# A nanobody interface with a bacterial DUF302 protein

A helical leucine marked the binding site on the target, a bacterial DUF302 domain-containing protein. In the starting complex it lay against both the framework and the CDR2 loop of the binder, a 122-residue nanobody. All structures and effects on binding reported here were computed, not measured.

Target sequence: MALNLGISRTVKLDFDDAVARVKEVFKENGFGAITEMDVKKILKEKIGADFKKYTILGMCNPKIAMEAISVSDDIGLLLPCNVCVYENKNGEIVVSAINPETLLGLVDIKEMNEKASIVKEKIIKSIDNI

Starting binder sequence: QVQLAESGGGLVQAGGSLRLSCAASGRISDFVGMGWFRQAPGKERDFVAGILLFIGRTYYADSVKGRFTITRDNYKNTLYLQMDSLKPEDTAVYYCKGIKNTNSRGDILNVWGQGTLVTVSS

Computed backbone of the complex, before any changes:
Amino acid sequence: MALNLGISRTVKLDFDDAVARVKEVFKENGFGAITEMDVKKILKEKIGADFKKYTILGMCNPKIAMEAISVSDDIGLLLPCNVCVYENKNGEIVVSAINPETLLGLVDIKEMNEKASIVKEKIIKSIDNI
Amino acid sequence: QVQLAESGGGLVQAGGSLRLSCAASGRISDFVGMGWFRQAPGKERDFVAGILLFIGRTYYADSVKGRFTITRDNYKNTLYLQMDSLKPEDTAVYYCKGIKNTNSRGDILNVWGQGTLVTVSS
Repeated sequence: MALNLGISRTVKLDFDDAVARVKEVFKENGFGAITEMDVKKILKEKIGADFKKYTILGMCNPKIAMEAISVSDDIGLLLPCNVCVYENKNGEIVVSAINPETLLGLVDIKEMNEKASIVKEKIIKSIDNI
Repeated sequence: QVQLAESGGGLVQAGGSLRLSCAASGRISDFVGMGWFRQAPGKERDFVAGILLFIGRTYYADSVKGRFTITRDNYKNTLYLQMDSLKPEDTAVYYCKGIKNTNSRGDILNVWGQGTLVTVSS
């Protein structure tokens, strides 16, 4: 089953360079990486599994996050905007970001939908500049 | 394209219960999220409840928390809204919505049902 959860592309960087470049381009568009999960390392430590290169970055624009949480305390369940960097079966490095329009569209609040569209455009710009 | 059709609306006395169904013509697992919205006469359409289908995480408007429950059945491709302790203020046309990405470039599709009327009498 193909899950189409976000905005993605392959990149012509090795894994570590891709993670670093993602942080750089997202920061240039106002999103800092406030969490970083090295999934391969975590799974080895927690359950002894050997897993592929996979990192999850929690990307945040603090002003936008504050505005979203001010609409409803529960909106924090949809935050931060996760960006995954991983190696696929072909050895290619993939960058995949959640599409904020699908997340915030669940609540269908007009002001939040407009902000989600702006954030989506910034995510696309960031991914295109990798 | 997947279509959504609501059913289960009707007339109920305050304090009563109803269960709404939203049947999909295709797989609901293709949606990122689904939800219920309602529109009272003369008012804008309001969010009621939503679910992120892959992880099952649910969200509720404050006005319905503790009274309404959203669930899904992936086998039947159906979304449900269990409405308990109904109030006259819950009177509205209830709509089912699905949202999906149509590509990896951020284009989305919102799919709406035609609505089902719920009337709560005092």

Residues were numbered sequentially along each chain, without an antibody numbering scheme. The leucine, target Leu106, formed a hydrophobic patch with Leu103 and Val107. The binder's CDR3 loop reached beyond this patch to target Asn4, Ser8, Asn99, Lys120 and Asp128. At each step, a script made one or more replacements in the best design so far.

## CDR2 and the target's N-terminal segment

In the first step, L52Y was predicted to strengthen binding. Binder Leu52 in CDR2 had rested against target Leu103 and Leu106. Tyrosine kept those contacts, reached target Leu78 and formed a hydrogen bond to the backbone of Leu103. Its larger ring probably covered the leucines more fully while placing a hydroxyl beside a polar backbone group. The replacement was carried forward.

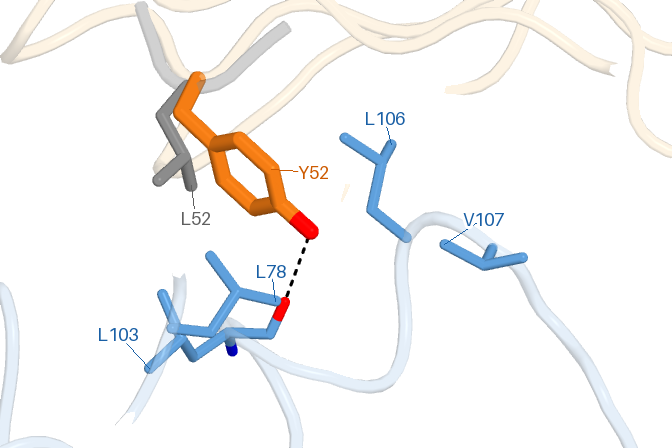
Binder replacement L52Y, with the old side chain in gray, the new one in orange, and target Leu78, Leu103, Leu106 and Val107 in blue. In every panel, a dashed line is a polar contact in that particular model; the text follows the consensus of the predictions, so the two can differ.

Modeling suggested that F54V+N101G greatly loosened binding relative to the best design so far. Binder Phe54 had touched target Leu5, while binder Asn101 had hydrogen-bonded to target Asn4, Leu5, Asn99 and Thr102. The variant could not be placed reliably on the target. Losing an aromatic ring or a well-connected amide could each have been costly, and the pair was discarded.

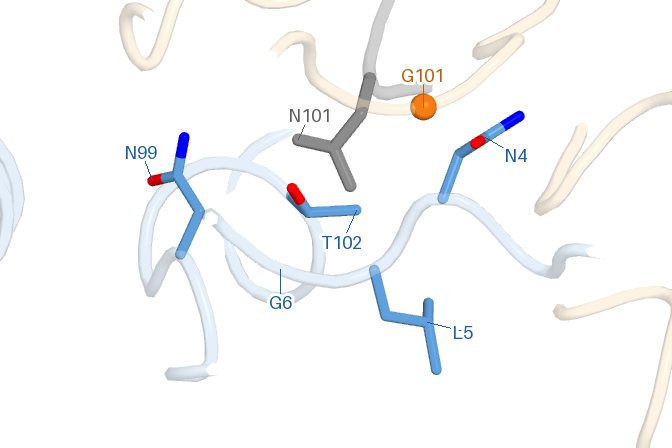
Binder replacement N101G beside target Asn4, Leu5, Gly6, Asn99 and Thr102.

## CDR3 and the edges of the site

With I108V, the binder was expected to bind about equally well. Binder Ile108 had lain against target Glu101 and Thr102, whereas the shorter valine reached only Thr102. The contact with Glu101 therefore appeared to contribute little. Isoleucine was retained.

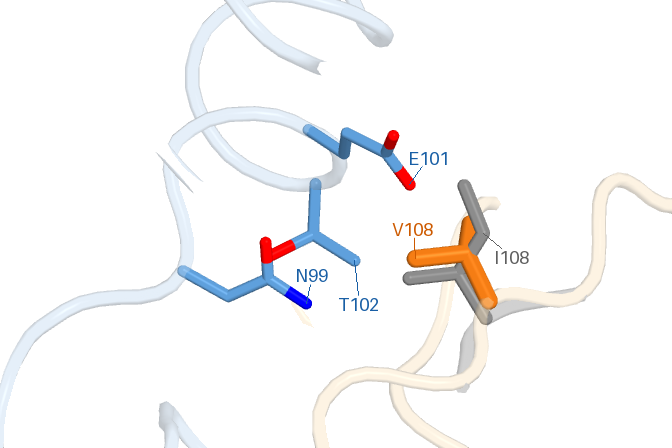
Binder replacement I108V beside target Asn99, Glu101 and Thr102.

The next step examined Y59I+S104A, which enhanced predicted binding. Binder Tyr59 had contacted target Val107, but isoleucine found no consistent partner at this stage. Binder Ala104 preserved the serine's backbone-to-backbone hydrogen bond with target Ser8, an interaction that needs no hydroxyl. These contacts did not explain the gain, and neither replacement could be credited alone. Both were carried forward.

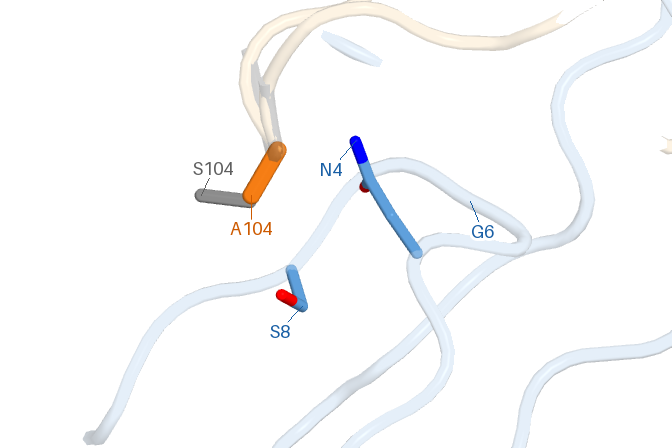
Binder replacement S104A beside target Asn4, Gly6 and Ser8.

In the computational screen, R105P+I108P was predicted to weaken binding severely. Binder Arg105 had formed a salt bridge with target Asp128, and binder Ile108 had covered target Glu101 and Thr102. No dependable binding geometry emerged for the variant. The prolines removed those side chains and may also have distorted CDR3 by restricting its backbone. Neither was kept.

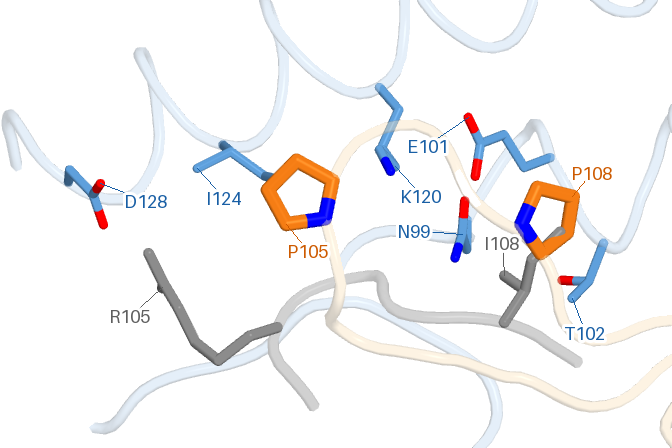
Binder variant R105P+I108P laid onto the earlier design's pose, near target Glu101, Thr102, Lys120, Ile124 and Asp128.

## The leucine patch and the neighboring polar cluster

The modeled complex suggested that G35A+R57K left binding essentially unchanged. Alanine at binder position 35 settled against target Leu106, which glycine had only grazed. Binder Lys57 stayed against target Leu77 but lacked the arginine's hydrogen bond to its backbone. A small gain may have offset a small loss, or neither may have mattered. The pair was not adopted.

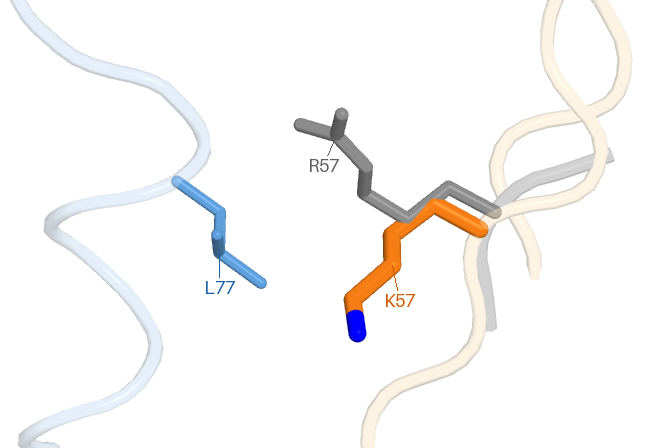
Binder replacement R57K beside target Leu77.

With N101K, the binder was expected to bind far worse. Binder Asn101 had hydrogen-bonded to target Asn4, Leu5, Asn99 and Thr102, and the lysine variant yielded no trustworthy complex. A compact amide can both donate and accept hydrogen bonds, a role that a long, charged lysine probably could not fill in this polar cluster. Asparagine stayed.

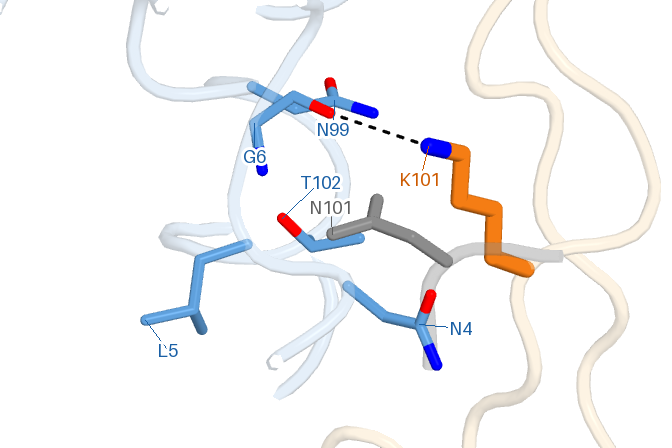
Binder replacement N101K among target Asn4, Leu5, Gly6, Asn99 and Thr102.

Y52F was examined next, and it diminished predicted binding. Binder Phe52 still lay against target Leu78, Leu103 and Leu106, but had no hydroxyl to bond to the Leu103 backbone. Elsewhere, binder Asn101 lost its hold on target Thr102. The comparison implied that tyrosine's value extended beyond its ring to its hydrogen bond, and Tyr52 remained in the binder.

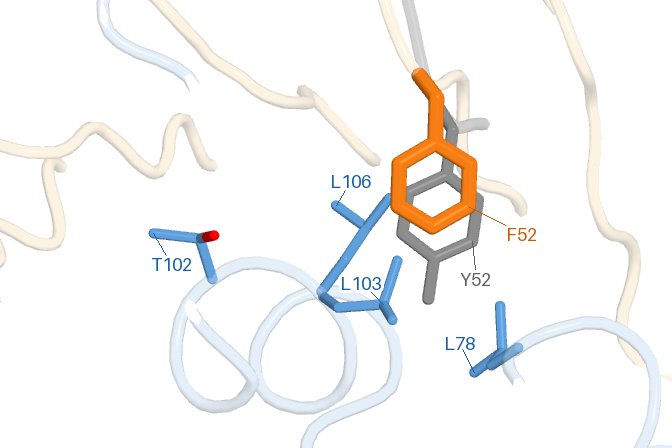
Binder replacement Y52F beside target Leu78, Thr102, Leu103 and Leu106.

## The base of CDR3

K97L+T102G was predicted to weaken binding greatly. Binder Lys97 had donated a hydrogen bond to the backbone of target Gly105, whereas leucine merely brushed target Leu106. The binder's own Thr102 had only grazed target Asn4, and glycine there made no lasting contact. Binder Asn101 also lost hydrogen bonds to target Asn4 and Thr102. Loss of the lysine's amine, a more flexible loop, or both may have outweighed new hydrophobic contacts at binder Val32 and Phe47. The pair was dropped.

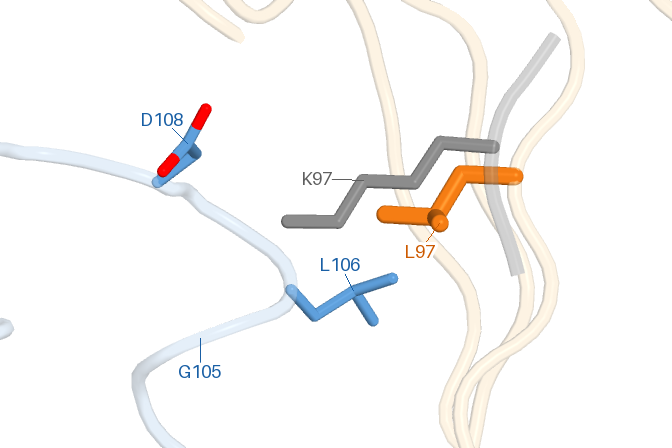
Binder replacement K97L beside target Gly105, Leu106 and Asp108.

The modeled complex suggested that I99V loosened binding. Binder Ile99 had spanned target Thr102, Gly105 and Leu106. Valine no longer reached Gly105, and binder Asn101 again parted from target Thr102. Glycine leaves a hollow on a helix surface, which the extra carbon of isoleucine probably helped to fill. Isoleucine was retained.

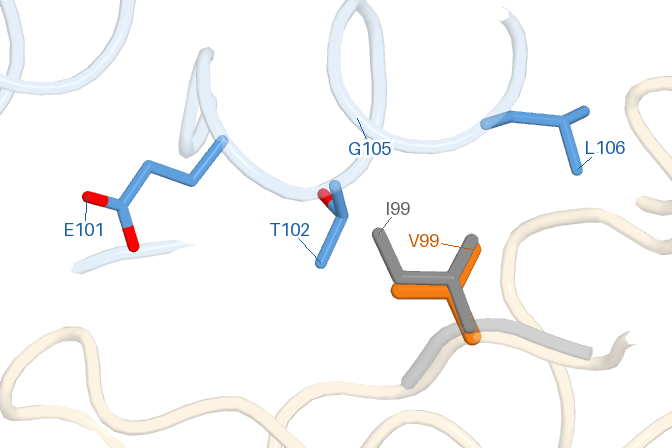
Binder replacement I99V beside target Glu101, Thr102, Gly105 and Leu106.

## The CDR2 face

With Y52L+R57L, the binder was expected to bind far worse. Leucine at binder position 52 gave up the contact with target Leu78 and the hydrogen bond to target Leu103. Binder Leu57 touched target Leu77 without bonding to its backbone, and binder Ile99 and Asn101 also lost contacts. The earlier single replacements at position 52 suggested that removing tyrosine contributed, although the share of R57L was unresolved. The pair was set aside.

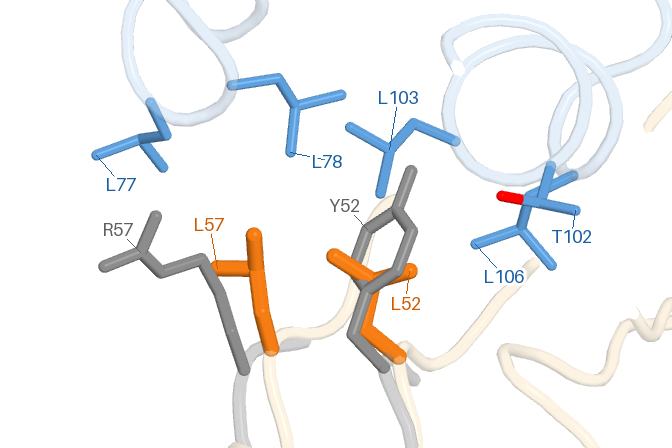
Binder replacements Y52L+R57L beside target Leu77, Leu78, Thr102, Leu103 and Leu106.

The following step examined G50P+R57L, which enhanced predicted binding. Binder Gly50 had scarcely reached target Leu106, while proline fitted against both Leu106 and Val107. Binder Leu57 again lacked the arginine's hydrogen bond, but now lay across target Asp74, Leu77 and Leu78. Binder Phe47 shifted from target Val107 to Val71, and binder Val32 and Phe54 gained hydrophobic contacts.

Broader nonpolar coverage probably compensated for the backbone hydrogen bonds lost at binder Asn101 and Gly106. Neither replacement was tested alone, so the gain belonged to the pair, and both were carried forward.

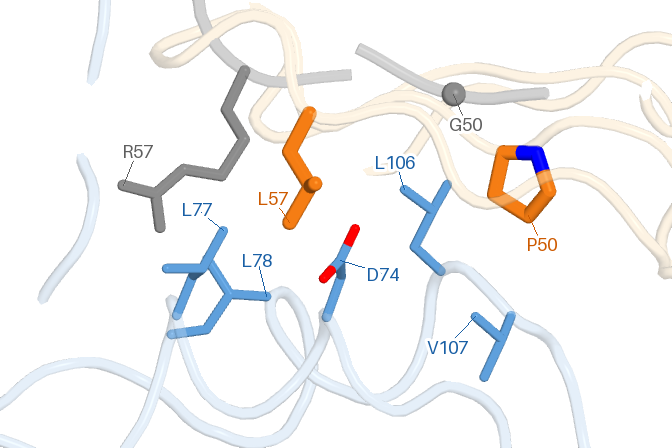
Binder replacements G50P+R57L beside target Asp74, Leu77, Leu78, Leu106 and Val107.

## The polar contacts of CDR3

In the computational screen, I55N+G106S was predicted to weaken binding sharply. Binder Ile55 had made marginal contact with target Leu78, and asparagine found no stable partner. Binder Ser106 preserved the glycine's backbone hydrogen bond to target Lys120. These local changes did not account for so large an effect. Contacts shifted elsewhere, however: binder Leu57 left target Leu78, and binder Asn101 lost its bond to target Asn99, although binder Phe47 gained contacts. Neither replacement was kept.

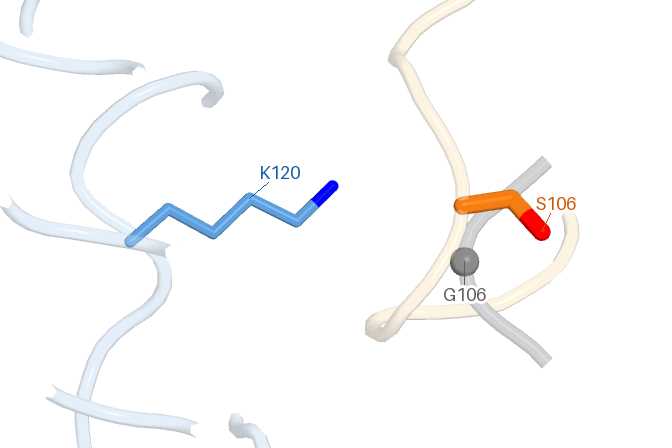
Binder replacement G106S near target Lys120, with the old binder laid onto the new pose.

Modeling suggested that Y52L+N101S greatly loosened binding. Binder Leu52 touched only target Leu106, losing the tyrosine's interactions with Leu78 and Leu103. Binder Ser101 still engaged target Asn4 but no longer reached target Asn99 or Thr102. Both shorter side chains seemed unable to span their sites, though their separate costs were unknown. The best design so far stood.

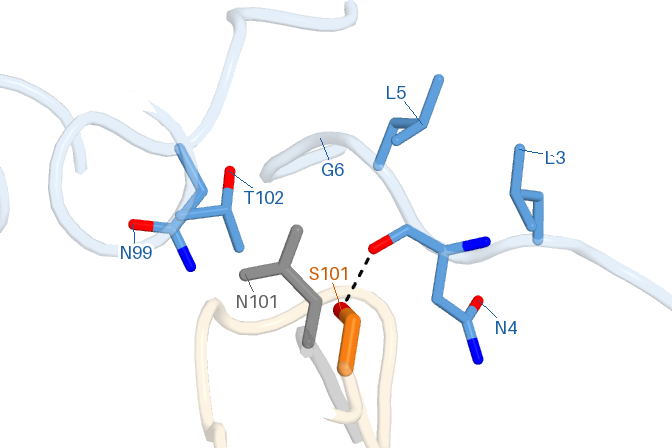
Binder replacement N101S among target Leu3, Asn4, Leu5, Gly6, Asn99 and Thr102.

With N101R, the binder was expected to bind far worse. Arginine lay against target Asn4 and bonded to the backbone of target Gly6, but lost the asparagine's hydrogen bonds to target Asn4, Asn99 and Thr102. A new salt bridge between binder Lys65 and target Asp74 did not compensate. Together with the lysine result, this suggested that the site required asparagine's particular size and bonding pattern. The replacement was rejected.

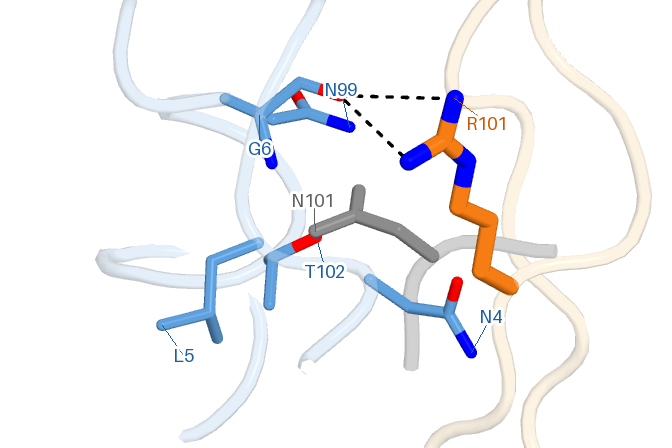
Binder replacement N101R among target Asn4, Leu5, Gly6, Asn99 and Thr102.

K100V+G106K was then examined, and it strongly diminished predicted binding. Binder Lys100 had lightly touched target Thr102, while valine made no persistent contact. Binder Lys106 kept the backbone hydrogen bond to target Lys120. Farther away, binder Val32 and Phe54 lost contacts as binder Phe47 gained others. Both variants that replaced binder Gly106 fared poorly, possibly because the loop needed glycine's backbone freedom, but each also carried another replacement. The pair was discarded.

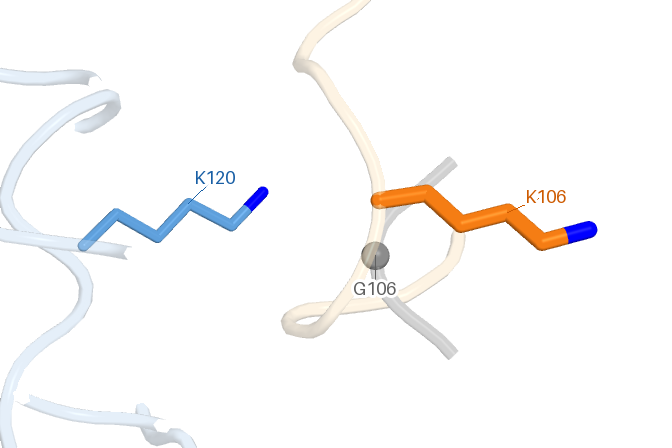
Binder replacement G106K near target Lys120, with the old binder laid onto the new pose.

## The complete interface

The best design overall carried G50P+L52Y+R57L+Y59I+S104A. It was predicted to bind far better than the starting nanobody, and its interface was modeled with confidence. In this complex, binder Ile59 rested against target Ser72 and Ile75.

Final binder sequence: QVQLAESGGGLVQAGGSLRLSCAASGRISDFVGMGWFRQAPGKERDFVAPIYLFIGLTIYADSVKGRFTITRDNYKNTLYLQMDSLKPEDTAVYYCKGIKNTNARGDILNVWGQGTLVTVSS

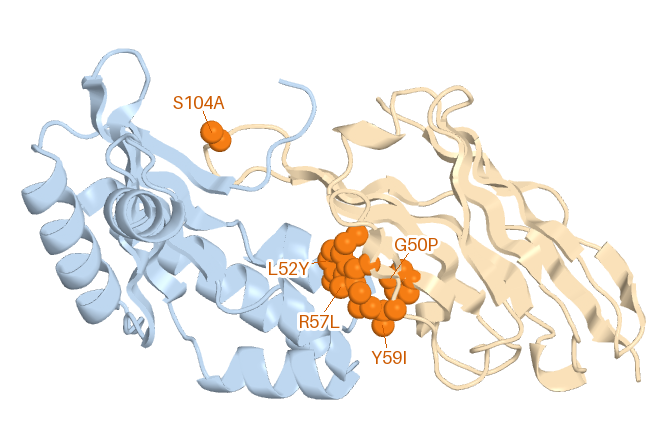
The whole final complex, with the target in pale blue, the binder in pale orange, and side chains that differ from the start as orange spheres.

The predictions favored broad hydrophobic coverage of the target's helical leucines, secured by well-placed hydrogen bonds. Single replacements gave the clearest evidence. Binder position 52 called for tyrosine, with its ring against the leucine patch and its hydroxyl at the backbone of target Leu103. Binder position 101 called for asparagine, bridging target Asn4 to Asn99 and Thr102. At binder position 99, isoleucine was preferred, apparently because it reached over target Gly105.

Evidence from paired replacements was less specific. Binder Pro50 with Leu57 was favored, as was Ile59 with Ala104. The best design also retained binder Lys97 and Arg105 opposite target Asp108 and Asp128, respectively, and binder Gly106 beside target Lys120. Binder position 108, changed on its own, tolerated valine as well as isoleucine.

The predictions argued against removing the hydroxyl of binder Tyr52, shortening Ile99, or exchanging Asn101 for a long, basic side chain. Less certainly, they also disfavored shrinking binder Asn101, replacing Lys97 or Gly106, and introducing prolines at CDR3 positions 105 and 108.